Side-chain replacements in a nanobody modelled against a MoaD/ThiS family protein

The starting design was a nanobody (VHH) of 113 residues, modelled against a MoaD/ThiS family protein from a Gammaproteobacteria bacterium. It lay across several of the target's strands and loops, using both its framework and its complementarity-determining regions (CDRs). All structures and changes in binding described here were computed, and none was measured. Residues are numbered sequentially along each chain, without an antibody numbering scheme.

Target sequence: MAVVILQSDFARRHTGGQTTLEVNASDYGSLLAVLDRRYPGLAVSLGVGMAVAIDGEIFPTPLLQAVGPDSEVHFLPVIGGG

Starting design: QVQLQESGGGLVQAGGSLRLSCAASGNDFSTIAFGWYRQAPGKEREFVAAIGKDGSTVYADSVKGRFTISRDNAKNTVYLQMNSLKPEDTAVYYCASLNRPYWGQGTQVTVSS

Computed backbone of the complex, before any changes:
Amino acid sequence: MAVVILQSDFARRHTGGQTTLEVNASDYGSLLAVLDRRYPGLAVSLGVGMAVAIDGEIFPTPLLQAVGPDSEVHFLPVIGGG
Amino acid sequence: QVQLQESGGGLVQAGGSLRLSCAASGNDFSTIAFGWYRQAPGKEREFVAAIGKDGSTVYADSVKGRFTISRDNAKNTVYLQMNSLKPEDTAVYYCASLNRPYWGQGTQVTVSS
């Protein structure tokens, strides 16, 4: 399972405070779909004001990036949520 | 696994500059993305900047144009150059690895008006 890491204030607002989520997915798009199924609306919230670190690479706009069972996916809030 | 130690914090007047260092020990420094986060009193920890293994960078809007993250793979060190400091930048600054989030102990930065 890939591991998704969220900042605590985002997690409090959107995932009930869970900052670490395990996701079975093979690419970024499928990962977002799984997360949105668990938490309706999460994919939209993750698509705004975020950069993504996947396995040591940083993506300002997520592409069709592959995700493996050992991948770590960090969402980095680049726009202040005020 | 990576162990992190921050240094370079201190007291500085507004408009001044500081450079923070994050010494990393352990394996695989060159394959890991690193970030800086900060936590002001009474506030939650917030993202400041990150640098990828290829040297690509991303910044929070509040620090863009004033702060520069860099890395030196030969010295296993990540830096945060902070210019044009404001009192609002007062916080404990944490270095973090972004492959498995390990935090340093933090270094205090205090910006006086």

In the binder's framework, E44 formed a salt bridge with target R12 and hydrogen bonds to target S8 and the backbone of D9, despite sharing the charge of D9. Binder F47 rested on target L76, P77 and V78, and its backbone bonded to target Q7. In CDR1, A33 lay against target G56. In CDR2, K53 lay along target G56 and E57, V58 met a hydrophobic patch of target A51, I58 and V78, and D61 touched target I79. Backbone hydrogen bonds tied binder K53 and D61 to target G56 and V78, and the CDR3 residues L98 and R100 to target H74 and E72, respectively.

The first trial combined T31S in CDR1 with D54S in CDR2, and binding was predicted to hold. Binder residue 31 only grazed target D55 and G56, before and after. Binder D54 had no stable contact, whereas serine donated a hydrogen bond to target E57, and binder K53 gained one to the backbone of target D55. A hydroxyl is a better partner for glutamate than another carboxylate, but the new bonds brought no clear benefit, and the starting design was kept.

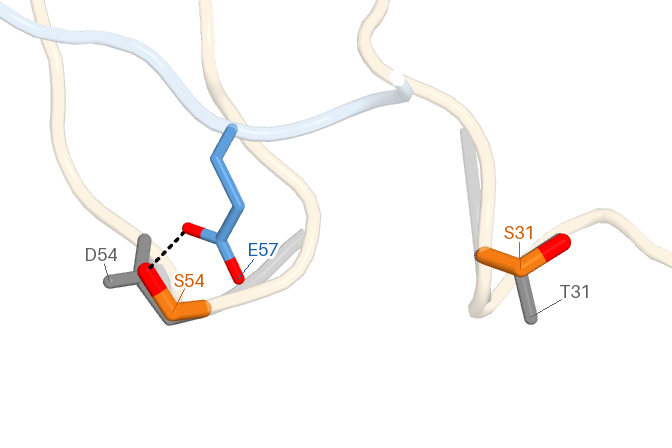
The T31S and D54S replacements with target E57, showing old side chains in gray, new ones in orange and target residues in blue. In every panel, a dashed line is a polar contact in that particular model; the text counts only contacts that most of the models share.

Under L98W and R100Y, both in CDR3, predicted binding was severely impaired. The original residues had made backbone hydrogen bonds to target H74 and E72, with the leucine also resting against H74. The variant could not be placed reliably on the target. Two aromatic rings may have been too bulky here, and the pair was discarded.

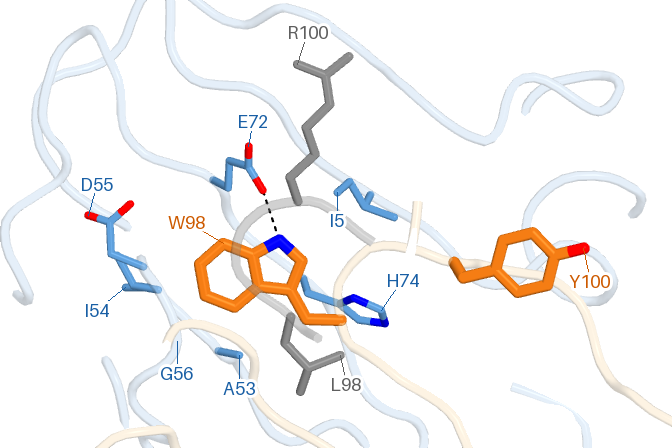
L98W and R100Y, with target residues including A53, E72 and H74.

In the V58Y and R100Y variant, the modelled interaction was greatly weakened. No dependable complex emerged, so the new contacts were unknown. Tyrosine is much larger than the valine that had fitted against target A51, I58 and V78, and losing arginine removed a positive charge near target E72. Either could have mattered, and neither replacement was kept.

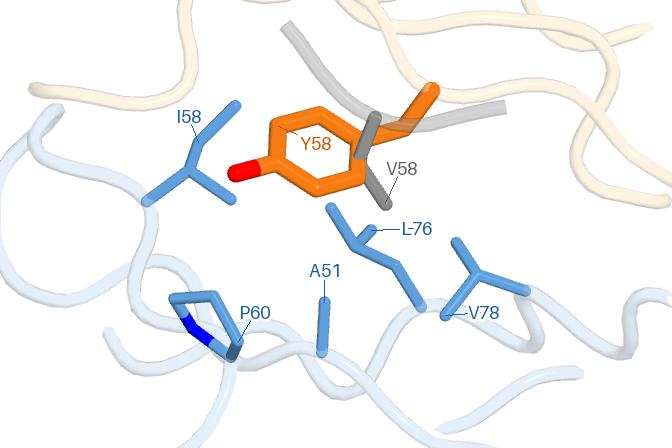
V58Y beside target A51, I58, P60, L76 and V78.

The next trial paired G52S in CDR2 with P101V in CDR3, and predicted binding worsened. Binder G52 had only brushed target G56 and I58, while serine pressed against target E57 and I58. Valine reached target I5, where proline had made no lasting contact. The added contacts did not explain the loss, although replacing glycine or proline can alter a loop's shape. The starting design remained the best design so far.

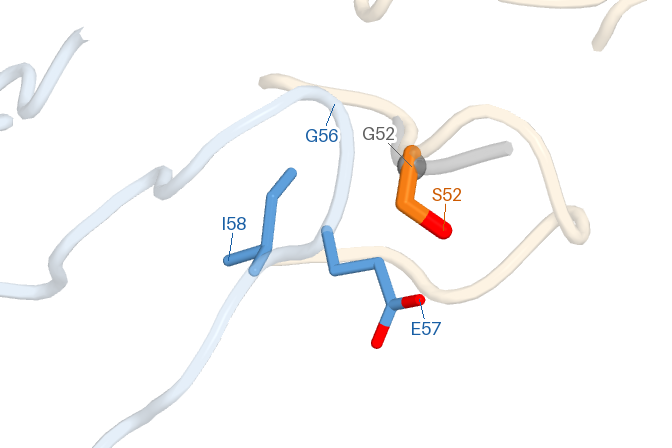
G52S beside target G56, E57 and I58.

With T31S and V58L, the binder appeared in the model to bind far less tightly, and its position became uncertain. T31S had been tolerated in the first trial, which pointed suspicion at V58L. Leucine is as hydrophobic as valine but longer and differently branched, so the patch around target A51 and I58 may have been sensitive to shape. The pair was dropped.

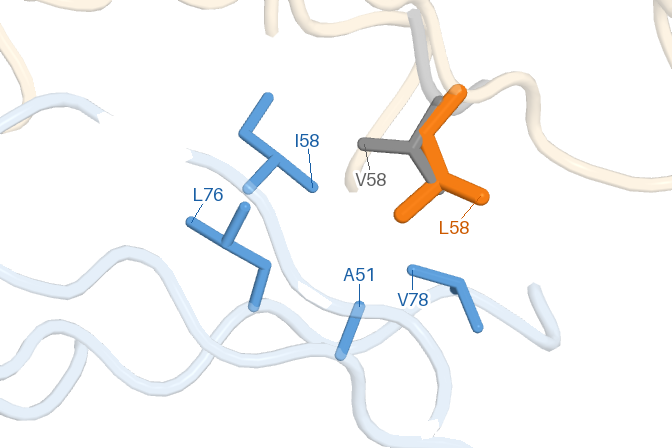
V58L beside target A51, I58, L76 and V78.

D54S together with N99K in CDR3 was expected to raise affinity for the target. Binder S54 again bonded to target E57, while K99, like the asparagine before it, only skirted target E72 and H74. Since D54S had been neutral alongside T31S, the lysine may have contributed, perhaps through longer-range attraction to target E72. Both replacements were carried forward in the new best design so far.

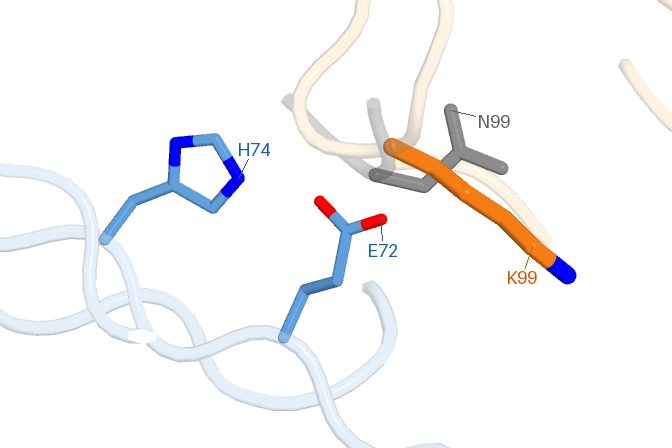
N99K beside target E72 and H74.

Binding with S56G in CDR2 and P101S in CDR3 was predicted to improve. Binder residue 56 remained in marginal contact with target I58, and S101 came lightly against target I5, E72 and H74, which proline had not steadily reached. Relative to the preceding design, binder F47 gained contact with target V78, and binder K53 bonded to the backbone of target D55. Binder E44 lost its hydrogen bonds to target S8 and D9, as did binder F47 to target Q7. More flexible loops may have let the nanobody settle differently. Both replacements joined the best design so far.

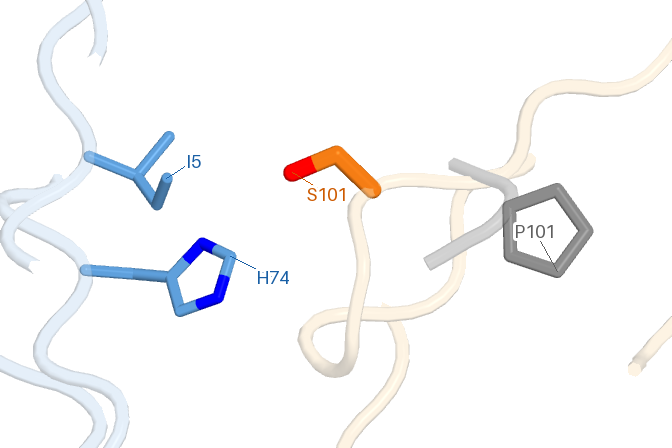
P101S beside target I5 and H74, with the old binder superimposed on the new pose.

Computed binding under L98N and R100I was heavily impaired, and the model found no convincing arrangement of the two proteins. Binder L98 had by then covered both H74 and L76 of the target, a surface probably less suited to a small polar amide. Isoleucine also removed the positive charge near target E72. The effects could not be separated, and both replacements were set aside.

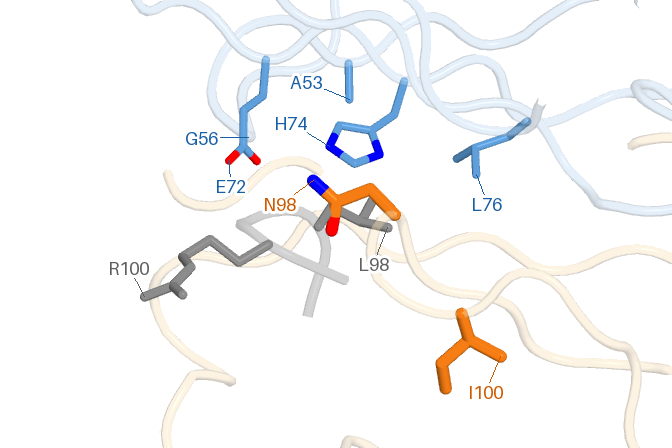
L98N and R100I, with target residues including E72, H74 and L76.

In the V58Y and S101H variant, the predicted interaction was much weakened. Tyrosine kept the valine's contacts with target A51 and I58, reached target V78 and bonded to the backbone of target I58. Histidine lost the serine's light contacts. Binder A33 also gained contact with target I58, and binder E44 regained its bond to the backbone of target D9. These gains did not account for the outcome, though the ring may have been accommodated at the expense of the overall fit. The variant was not retained.

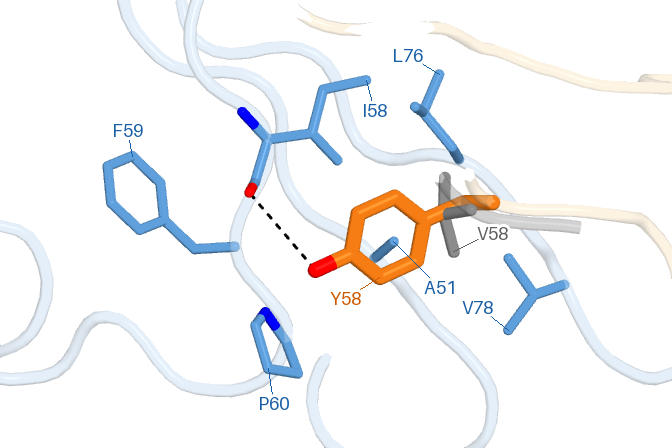
V58Y among target A51, I58, F59, P60, L76 and V78.

A further trial introduced S54K and Y59F in CDR2, and predicted binding held. Lysine exchanged the serine's hydrogen bond for a salt bridge with the same target residue, E57, while neighbouring binder K53 lost its contact with that glutamate. Binder residue 59 only brushed target V78, with or without its hydroxyl. One interaction with E57 seemed to substitute for another, and the best design so far was unchanged.

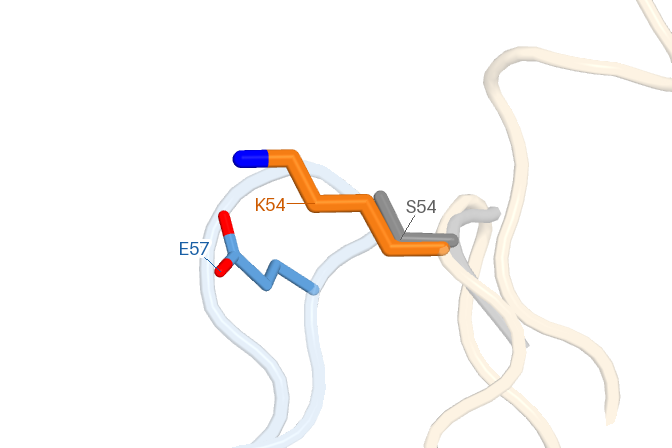
S54K beside target E57.

With G52D and L98I, the modelled binder appeared to bind much less tightly. Aspartate pressed against target E57 and I58 and bonded to the backbone of the latter, but brought a negative charge to an acidic region. Isoleucine still touched target H74, yet lost the backbone bond to it and the contact with target L76. The bonds from binder K53 to target D55 and from binder S54 to target E57 also disappeared. Both loops seemed disturbed, and the pair was discarded.

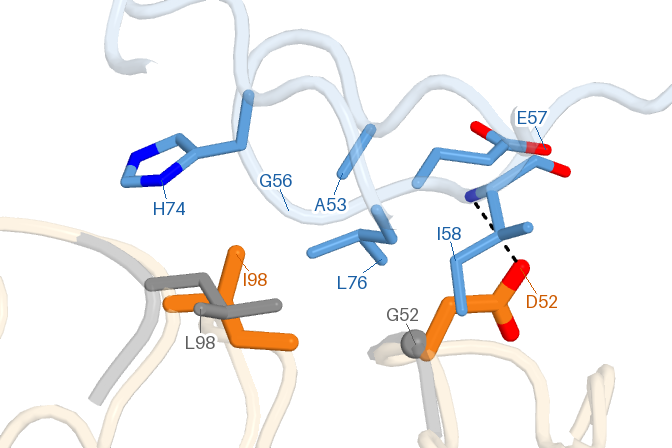
L98I and G52D, with target residues including E57, I58, H74 and L76.

T57S and V58F in CDR2 were expected to lower affinity sharply. Serine gave up the threonine's faint contact with target I58. Phenylalanine extended beyond target A51 and I58 to P60, while binder K53 lost its bond to the backbone of target D55. The larger side chain may have displaced the loop, and neither replacement was carried forward.

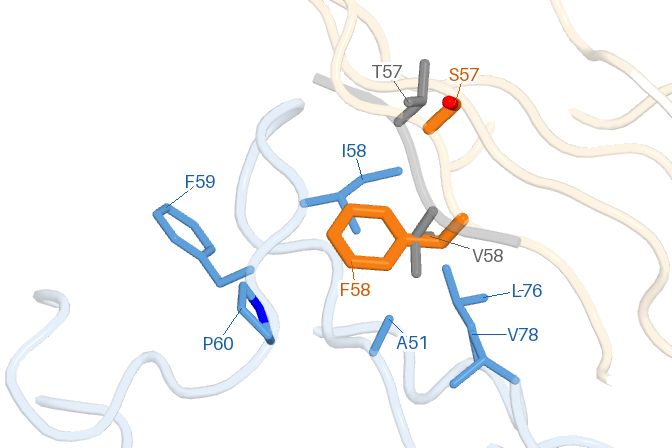
V58F and T57S, with target residues including A51, I58 and P60.

Binding with G56F and L98Y was computed to worsen. Phenylalanine lay against target I58 and P60, where glycine had hardly made contact. Tyrosine preserved the leucine's interactions with target H74 and L76 and added target A53, while binder V58 reached target V78. The contacts offered no explanation for the decline, and the best design so far stood.

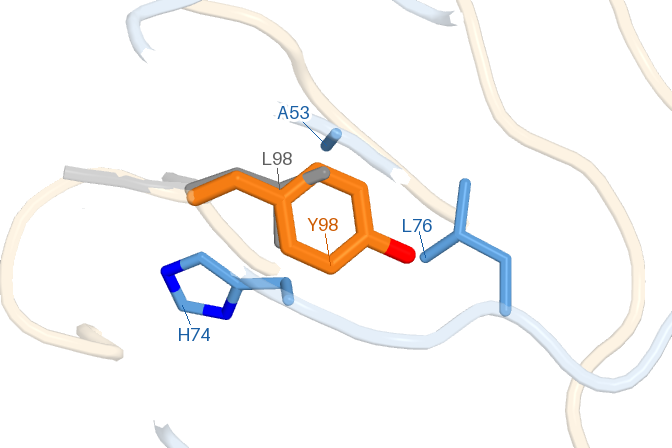
L98Y beside target A53, H74 and L76.

Under T57M and V58W, predicted binding was strongly impaired. Methionine lost the threonine's slight contact with target I58. Tryptophan spread over target A51, I58, P60 and V78, and binder A33 also met target I58. As with the other enlargements of binder V58, a poorer fit was a plausible cause, despite the wider coverage. The pair was not kept.

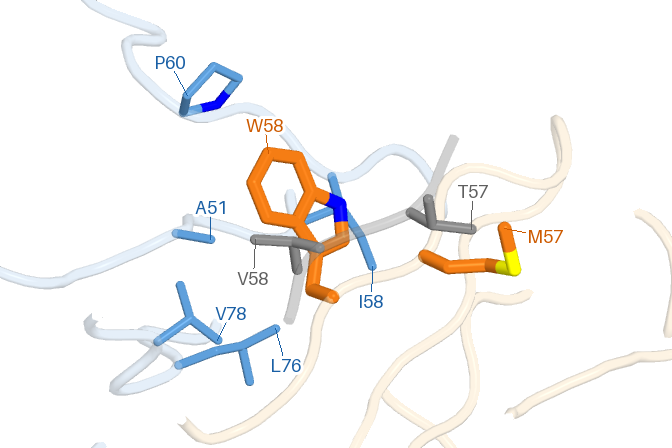
V58W and T57M beside target A51, I58, P60, L76 and V78.

In the I51V and S54E variant, the computed interaction was weakened. Binder residue 51 stayed at the fringe of target I58, but glutamate at binder position 54 lost the hydrogen bond to target E57 and found no other partner. Repulsion between the carboxylates was a likely reason, consistent with the original aspartate's lack of contact. Both replacements were dropped.

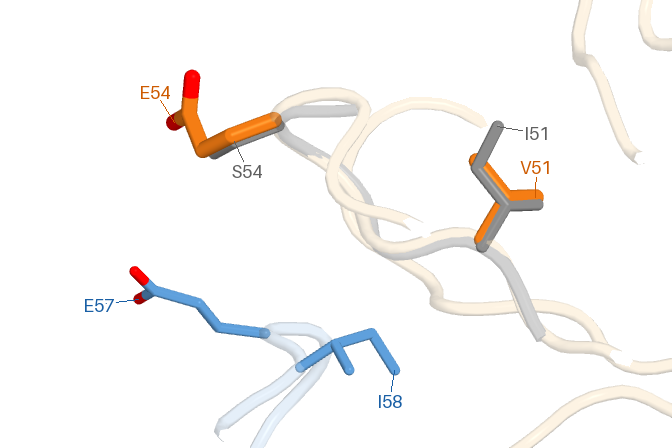
S54E and I51V beside target E57 and I58.

Another trial combined D28T in CDR1 with the reversion K99N, and predicted binding worsened. Binder residue 28 had no stable target contact in either form, and residue 99 stayed at the edge of target E72 and H74. Direct contacts did not explain the loss. It agreed with a modest electrostatic role for K99, although D28T could have contributed, and the best design so far was retained.

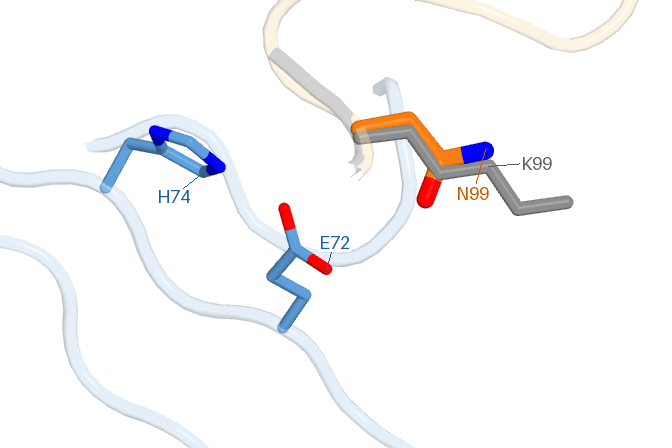
K99N beside target E72 and H74.

With G52R and L98M, the binder was predicted to bind far less tightly, and no trustworthy pose was obtained. Arginine's charge might have suited nearby target E57, but its bulk replaced a glycine lying close to target G56 and I58. Methionine substituted a flexible chain for the leucine against target H74 and L76. Either could have spoiled the fit, and the variant was set aside.

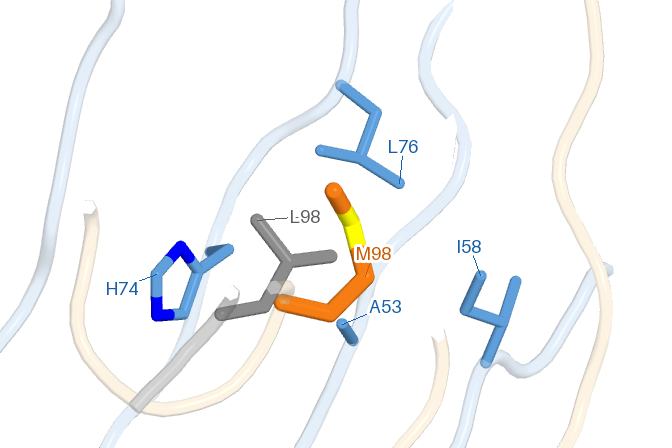
L98M beside target A53, I58, H74 and L76.

A33V and S54I were expected to lower affinity greatly, and this variant could not be positioned with confidence. Binder A33 had sat directly against target G56, possibly leaving little room for valine, and isoleucine could not supply the serine's hydrogen bond to target E57. Neither replacement was adopted.

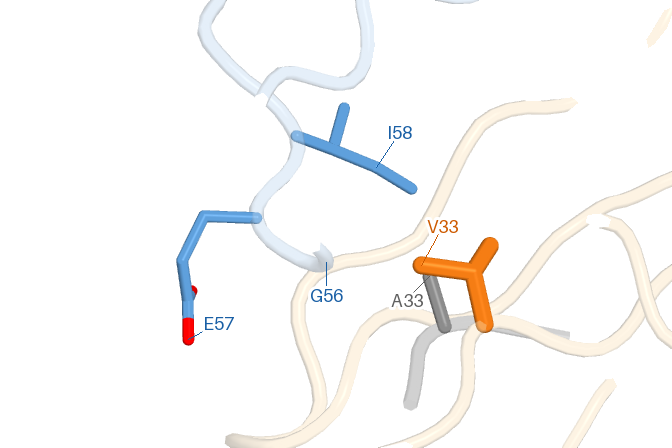
A33V beside target G56, E57 and I58.

The best design overall carried D54S, S56G, N99K and P101S. Its predicted binding was far better than that of the starting design, and its interface was modelled with moderate confidence. It preserved most of the original contacts, with additions that included binder S54 bonding to target E57, binder K53 bonding to the backbone of target D55, and binder Y37 resting against target Q7.

Final design: QVQLQESGGGLVQAGGSLRLSCAASGNDFSTIAFGWYRQAPGKEREFVAAIGKSGGTVYADSVKGRFTISRDNAKNTVYLQMNSLKPEDTAVYYCASLKRSYWGQGTQVTVSS

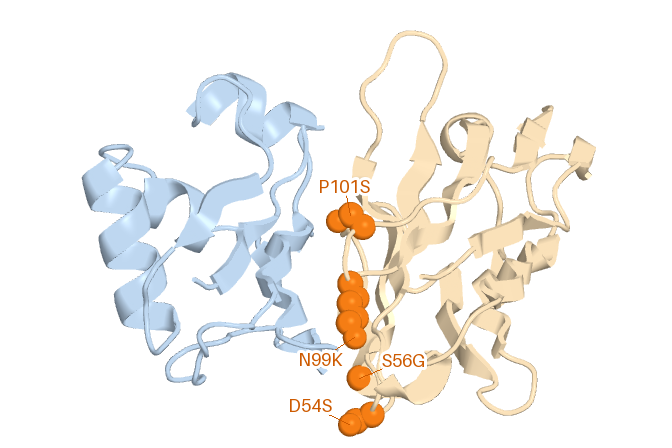
The whole final complex, with the target in pale blue, the binder in pale orange and side chains that differ from the start as orange spheres.

Taken together, the predictions favored compact hydrophobic contacts bordered by polar residues suited to an acidic surface. Because replacements came in pairs, preferences at single positions remained inferences. The interface was carried by binder V58 against target A51 and I58, binder L98 against target H74 and L76, and binder F47 against target L76 to V78. Backbone hydrogen bonds from binder K53, D61, L98 and R100 supported it, as did the salt bridge from binder E44 to target R12, although E44, F47, K53 and D61 were never varied.

In the binder, the predictions favored keeping valine at 58, leucine at 98 and arginine at 100, with small residues at 33, 52, 56 and 101. Position 54, facing target E57, suited a hydrogen-bond donor such as serine or lysine, and lysine was tentatively preferred at 99, near target E72. They disfavored acidic residues near target E57, any side chain at binder position 52 and anything larger than valine at binder position 58, even where the added bulk touched more of the target.